# Reading an antibody interface with a YtkA-like protein

Target, a YtkA-like domain-containing protein from Bacillaceae: MMIKGAETMKKQWTMMVMICALFLLGACGQQKQQNENAAPQPIEAQLTVPETAAVNEEVTFTTKVTQGEETVEDADEVQYEVWQEGKKEDSEMIEAEKDKEGNYIAKKAFTQDGIYQVQVHVTARGLHTMPKQPVTIGQPTDTTTTP

Starting antibody Fv: VH: DVQLQESGPSLVKPSQTLSLTCSVTGDYVALNDWSWIRKFPGNRLEYMGYVYSDGSTYYNPSLKSRISITRDTSKNQYYLDLNSVTTEDTATYYCANLVKAYWGQGTLVTVSA VL: DIVLTQSPATLSVTPGNSVSLSCRASQSVSRFLHWYQQKSHESPRLLIKFASKLESGIPSRFSGSGSGTDFTLSINSVETEDFGMYFCQQSKGKPKTFGGGTKLEIK

Folding the sequences together gives this model.
């Protein structure tokens, strides 16, 4: 659609953009809102774990759970699975507690040096996600199995 | 609309490997966590293990040296292999997604000479 | 392994009456205890998740209560479609475990 005349400096964007993208008040915008309401959004878990910590230092695991732009504060399950690299069969499960900001936290002090994996299991709104982050405790002397 | 269907032999001889397939329609194997559960005669249920959406696995320690759970995301299937079976492995085997509460109908496998 | 003990093993009830089914864990499972129904020739059906949350599509005559080690599934005014097996399942410990089941049958 062409914008014409001397009004191009003032109104060239109002009519053409309105038609294709709901600009100004057009009907084009209904498509985006309808699609968002019709499709379930995944949950996301932002897991934060320090990259390193000392032996016997208390480490805090923090997870923020979202669905779209909404913070999810009503998760059915948030548990941290923690294991030393290569020893997942011996993993420990730690139930998270919700803090005042709506984050899901747990605390642990590691008594042996090594590389550990921390995986948060989140179940909320019929969905599950389980991101994982490593933490290095102390100064392990050999990591030849890790690139 | 989601369906899970177990398939495989109904009779396996002792010492052989029991191999089962779970075929999934209406959802994606690659995007979900999937389990194998079995029900013994007498209604005892045992959680055998699972494969996570990232491809990692967990196996019940009672089965750890005998069990393997794998998947083929291009076929939308996942699999159970149970080695060195005995008559005590006679059970109805279920594939399941415990988070979304999907279960297959189950398949009876008899281990007999 | 965390042992879940269900009682009674068999419960006979006249339709219209209410019942309670028990599940006891050998150690605390917090609220990570779930209830399933399995009728003859059907798949297991989730009824209650996380001790007390009614699964979508499940009639409100089903309810769950408890935490820690002692859990109850209640069915108010049992209907003929409710007969079958009921299992509890815990997801706190590894491995996940099931109870031995309660058979609900017509009196």

Binder residues carry HC (heavy chain) or LC (light chain); all others are the target's. Numbering runs sequentially along each chain. Every structure, gain and loss here is a computational estimate, not a measurement.

The site spans several strands and nearby loops. The LC faces an acidic stretch containing Asp76, Glu77, Glu81 and Glu95, while the HC meets His121, His128 and Met130. Each design is built on and compared with the current lead, initially the starting antibody.

## The acidic strands and the histidine patch

If a design with HC V29I and LC F50Y were made, would it lose grip on the target?

Prediction: No, its grip would tighten. LC Phe50 rests against Asp76 and Glu77. Tyrosine keeps that ring contact and adds a hydrogen bond to Glu77, a plausible source of the gain, since HC position 29 makes no lasting contact either way. Both mutations enter the current lead.

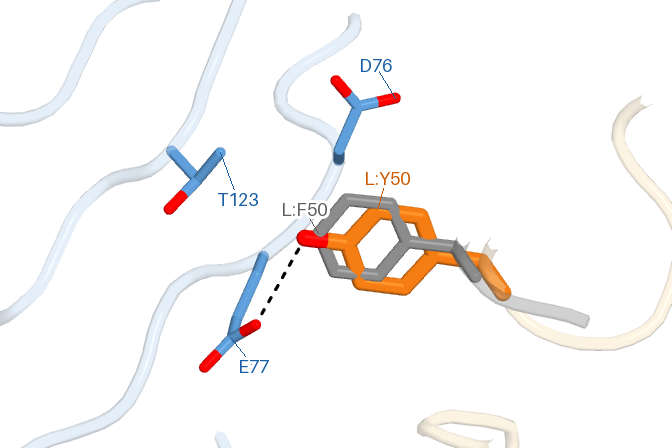
LC F50Y beside Asp76 and Glu77, with the old side chain gray, the new one orange and target residues blue. Only one of the repeated predictions is pictured each time, with dashes for its possible hydrogen bonds; the text goes by what most predictions agree on, which may be fewer bonds.

How do HC Y52R, HC D54T and LC S91G change binding?

Prediction: They erode it severely. In the lead, HC Tyr52 lies against His121, His128 and Met130, HC Asp54 touches Met130, and LC Ser91 grazes Glu77 and Gln79. The variant cannot be placed reliably, so its contacts are unknown. A flexible, charged arginine may be a poor substitute for a ring on this patch.

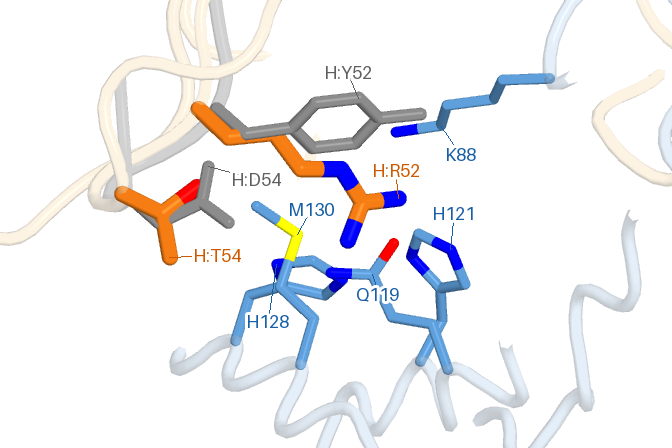
HC Y52R and D54T, overlaid on the lead's pose near His121, His128 and Met130.

Do HC D54G and LC S30K make the binder stickier?

Prediction: No, less sticky. LC Lys30 replaces serine's hydrogen bond to Glu95 with a salt bridge, while HC Gly54 gives up the contact with Met130. New HC contacts form with His128, Thr129 and Met130, but apparently do not compensate. Glycine may also loosen CDR-H2.

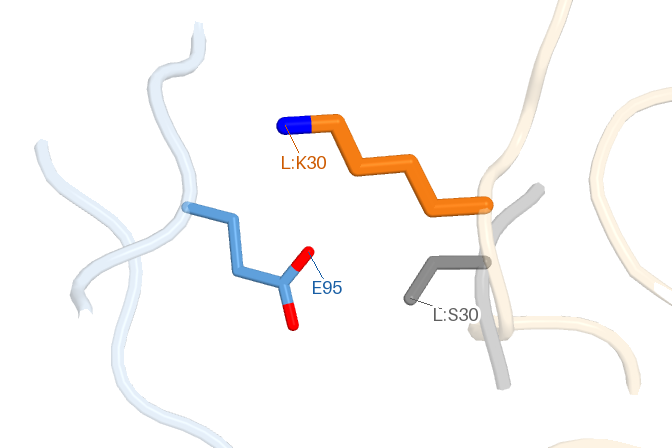
LC S30K beside Glu95.

True or false: would HC D33E, LC S30F and LC K94S strengthen binding?

Prediction: False; binding gets weaker. The longer HC Glu33 loses aspartate's hydrogen bond to His128. LC Phe30 leans on Ile94 and Glu95 but cannot hydrogen-bond, and LC Ser94 loses lysine's links to Glu81 and Ser91. The pose shifts, and new HC bonds to the target backbone seem insufficient to offset these polar losses.

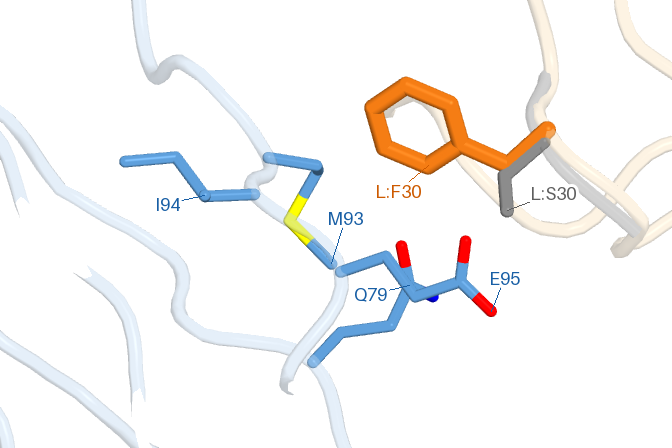
LC S30F near Ile94 and Glu95, with the old binder overlaid on the new pose.

## CDR-H2 and the neighbouring loops

What do HC S53E, LC S30T and LC P95N mean for target engagement?

Prediction: Probably stronger engagement. HC Glu53 reaches His128 and Met130, where serine made no lasting contact. LC Thr30 keeps the hydrogen bond to Glu95 and fits more closely against it; LC position 95 stays out of contact. LC Lys92 switches from Gln79 to Glu95, LC Lys94 switches from Glu81 to the Glu89 backbone, and HC Tyr52 leaves His128. The added packing may help, though no mutation is isolated. All three join the current lead.

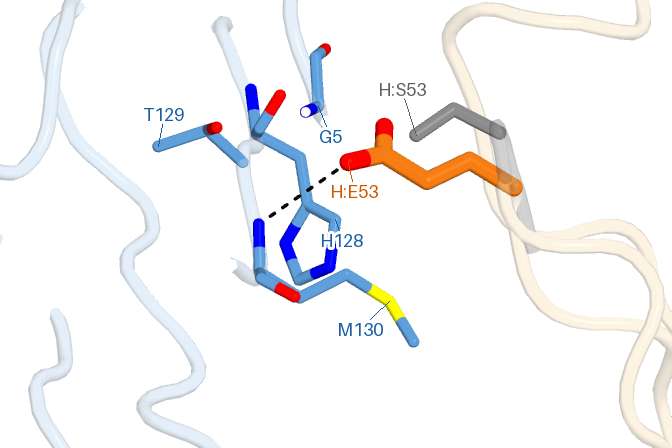
HC S53E beside His128, Thr129 and Met130.

If the current lead acquires HC Y28F, HC E53Q and LC K96W, which way would binding move?

Prediction: Upward, most likely. HC Gln53 trades glutamate's packing for a hydrogen bond to the His128 backbone; unlike a carboxylate, its amide can donate as well as accept. HC Tyr52 regains His128, and HC Val99 settles against Leu127 and His128. HC position 28 and LC position 96 make no steady contact before or after, so any contribution is probably indirect. All three are carried forward.

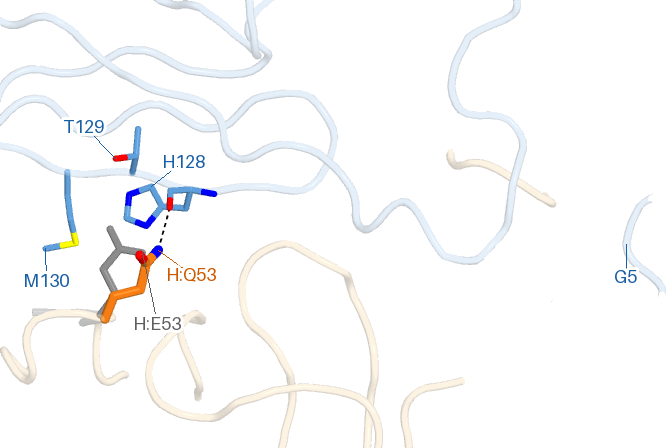
HC E53Q beside His128, Thr129 and Met130.

Would a design with HC D33N, HC Q53N and LC R31D lose its grip?

Prediction: Yes, its grip would loosen sharply. LC Arg31 bonds to the Asp76 backbone and pairs with Glu95; aspartate instead puts a negative charge beside Glu95, which likely repels it. HC Asn33 still hydrogen-bonds to His128, but the shorter HC Asn53 loses its backbone bond. The pose moves, breaking the lead's hydrogen bonds from HC Asp54 to Gln119 and HC Ser56 to Lys88.

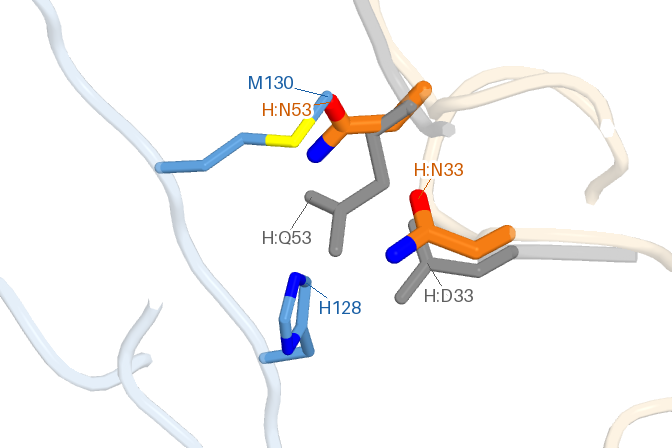
HC Q53N and D33N near His128 and Met130, with the old binder overlaid on the new pose.

What do HC D33S, HC Q53P and LC Y50F do to binding?

Prediction: They erode it greatly. Each removes a hydrogen bond: HC Ser33 only brushes His128, HC Pro53 touches it but has no donor, and LC Phe50 lacks the hydroxyl for Glu77. The bonds to Gln119 and Lys88 also disappear. Packing alone seems not to replace this polar network.

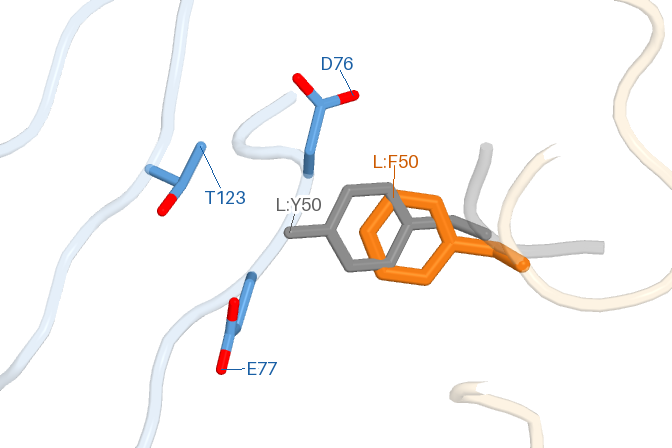
LC Y50F beside Asp76, Glu77 and Thr123.

## The aromatic contacts and the CDR3 loops

Do HC Y52F, LC F32L and LC Y50D make the binder stickier?

Prediction: No, far less sticky. No dependable pose emerges, so explanations are tentative. LC Leu32 removes the ring covering Glu77, Gln79 and Glu95, and LC Asp50 would bring negative charge toward Asp76 and Glu77. HC Phe52 keeps a ring, and its share of the loss is unknown.

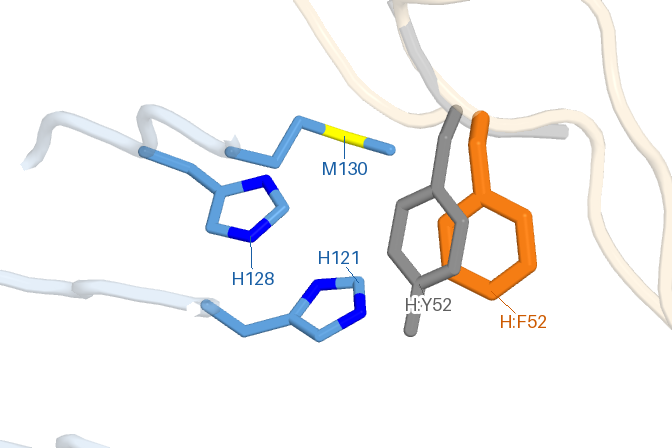
HC Y52F, overlaid on the lead's pose near His121, His128 and Met130.

True or false: would HC D54Y, HC K100R and LC G93T strengthen binding?

Prediction: False; binding gets much weaker. HC Tyr54 loses aspartate's contacts with Gln119 and Met130. HC Arg100 touches Gly126 as lysine does, while LC Thr93 loses glycine's faint contact with Met93. In the shifted pose LC Lys94 regains Glu81, but other links to Lys88, His128 and Glu95 break. The added bulk may disturb the fit.

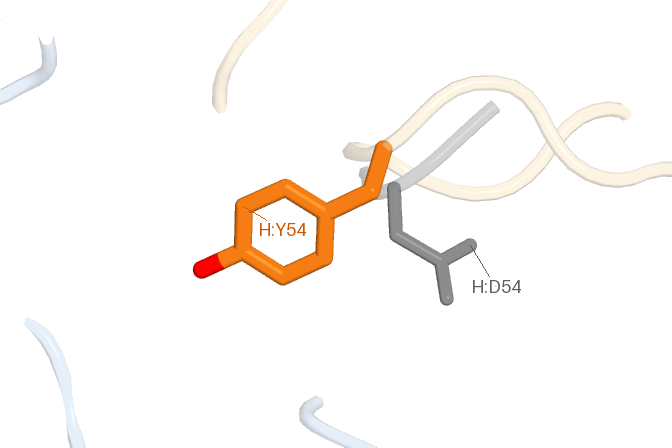
HC D54Y, with the old binder overlaid on the new pose and no target residue near enough to draw.

How would HC S56G and LC K94T affect target engagement?

Prediction: Probably much weaker engagement. LC Lys94 lies along Met93 and hydrogen-bonds to Ser91 and the backbone of Glu89 and Ser91. Threonine, seemingly too short, only skims Glu81. HC Gly56 has no hydroxyl for Lys88, so both mutations release the same target loop. Contacts with Gln119, Leu127 and His128 also fade.

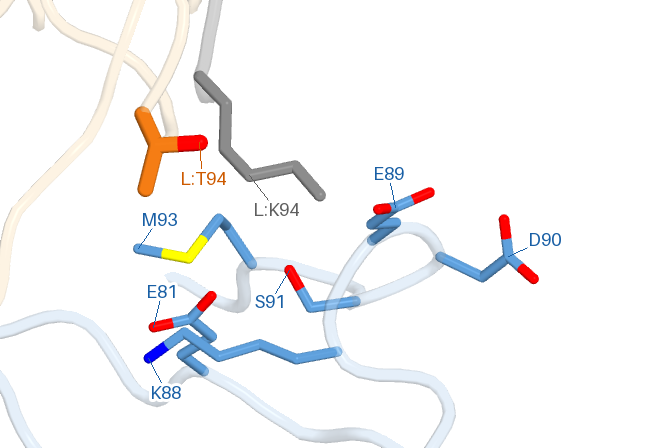
LC K94T near Glu81, Glu89, Ser91 and Met93.

If the current lead acquires HC Q53T, LC Y50H and LC K94N, where would binding go?

Prediction: Steeply downward, most likely. The complex is too uncertain to read new contacts from. All three replacements are polar but shorter, so they may fall short of the His128 backbone, Glu77 and the Ser91 loop, respectively.

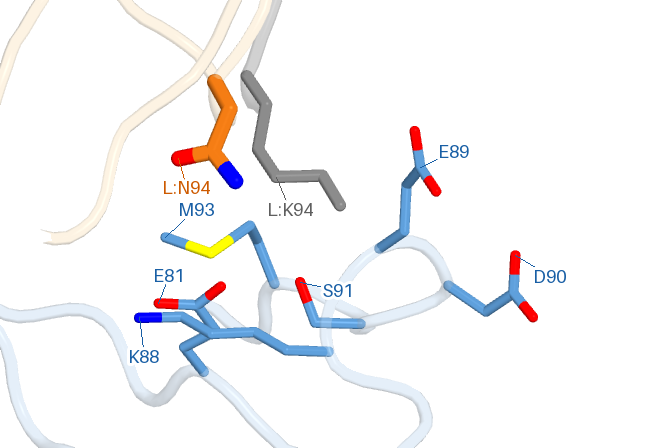
LC K94N, overlaid on the lead's pose near Glu89, Ser91 and Met93.

Would a design with LC Y50F and LC K94R lose its grip?

Prediction: Yes, its grip would loosen. LC Arg94 keeps most of lysine's contacts but drops the bond to the Ser91 backbone. LC Phe50 stays against Asp76 and Glu77 without hydrogen-bonding. Even conservative swaps appear costly here, though the loss cannot be divided between them.

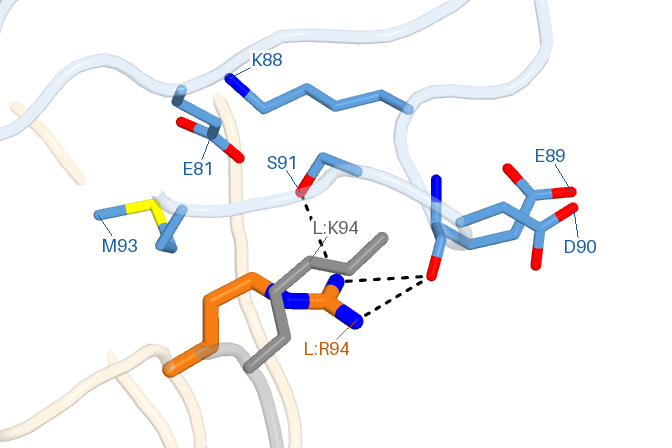
LC K94R near Glu89, Ser91 and Met93.

How do HC Q53P, HC K100R and LC K94R alter binding?

Prediction: They erode it heavily. HC Pro53 again gives up the His128 backbone bond, while HC Arg100 stays on Gly126. This time the pose shifts, and LC Arg94 leaves its loop bonds to pair with Glu81, landing near the like-charged Lys88. New HC contacts with Ala39, Pro40 and Gly126 apparently cannot make up for lost bonds to Gln119 and Lys88.

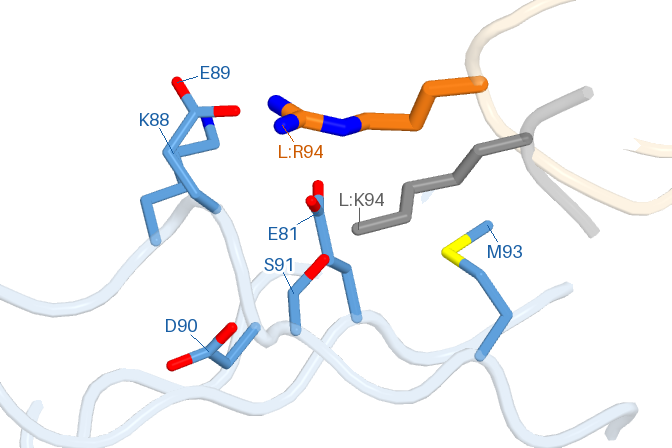
LC K94R near Glu81 and Lys88.

## CDR-L1 beside Glu95

Do HC D54P and LC F32Y make the binder stickier?

Prediction: No, far less sticky. LC Tyr32 preserves the ring's contacts and adds a hydrogen bond to Glu95. However, HC Pro54 loses Gln119 and Met130, and in the altered pose HC Asp33 loses its bond to His128 while HC Tyr52 leaves both histidines. Proline may distort CDR-H2, masking any benefit from the tyrosine.

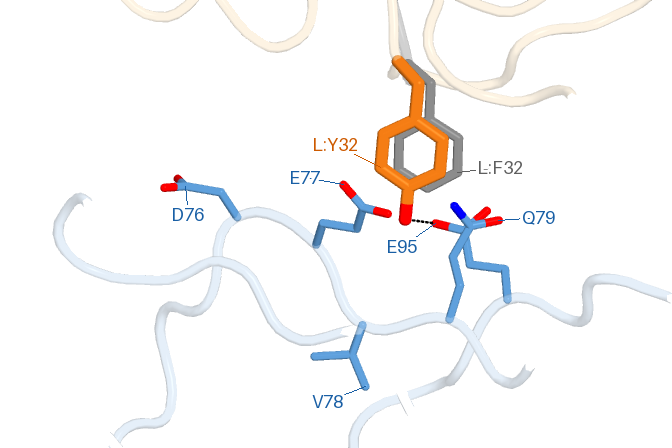
LC F32Y beside Glu77, Gln79 and Glu95.

True or false: would HC K100R and LC F32H strengthen binding?

Prediction: False; binding gets weaker. LC His32 gains a hydrogen bond to Glu95, but its smaller ring no longer covers Gln79. The pose shifts and HC Arg100 only grazes Gly126. Reduced packing may outweigh the new bond.

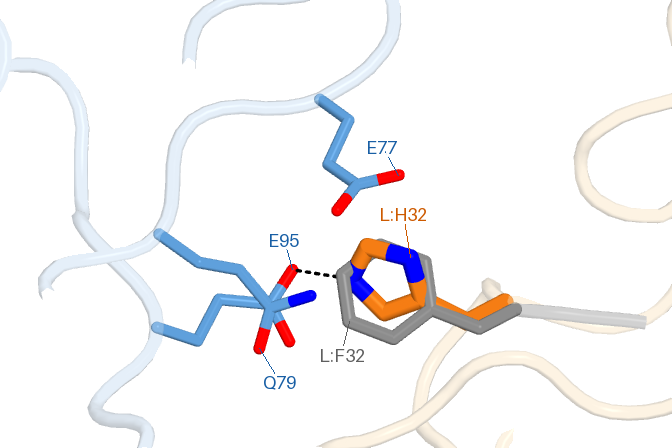
LC F32H beside Glu77, Gln79 and Glu95.

## What this target wants

The best design carries HC Y28F, V29I and S53Q with LC S30T, F50Y, P95N and K96W. Its interface is modelled with confidence, and it is predicted to bind far better than the start.

Final sequence: VH: DVQLQESGPSLVKPSQTLSLTCSVTGDFIALNDWSWIRKFPGNRLEYMGYVYQDGSTYYNPSLKSRISITRDTSKNQYYLDLNSVTTEDTATYYCANLVKAYWGQGTLVTVSA VL: DIVLTQSPATLSVTPGNSVSLSCRASQSVTRFLHWYQQKSHESPRLLIKYASKLESGIPSRFSGSGSGTDFTLSINSVETEDFGMYFCQQSKGKNWTFGGGTKLEIK

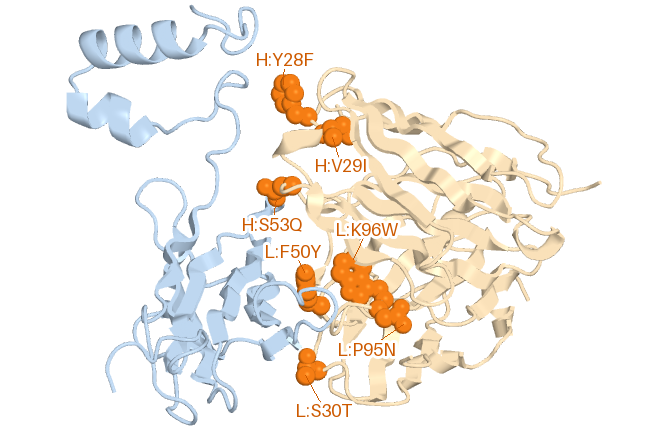
The final complex, with the target pale blue, the binder pale orange and side chains differing from the start as orange spheres.

On the acidic strands, the predictions favor donors, positive charges and rings. LC Thr30, Arg31 and Lys92 engage Glu95, while LC Lys49 and Lys53 pair with Asp76. LC Phe32 covers Gln79, and LC Tyr50 offers Glu77 both a ring and a hydroxyl.

Around His128, they favor well-placed polar groups beside close packing: HC Asp33 for its side chain, HC Gln53 for its backbone, HC Tyr52 against the histidines and Met130, and HC Val99 and Lys100 against the Gly126 turn. HC Asp54 supplies an acceptor for Gln119. The Lys88 to Ser91 loop suits the hydroxyl of HC Ser56 and the long, positive HC Lys64 and LC Lys94.

The predictions discourage acids at LC positions 31 and 50, proline at HC positions 53 and 54, and shorter side chains at LC position 94. Because mutations came in groups, these preferences remain inferences. Above all, avoid buying one new hydrogen bond or salt bridge at the expense of the surrounding contacts.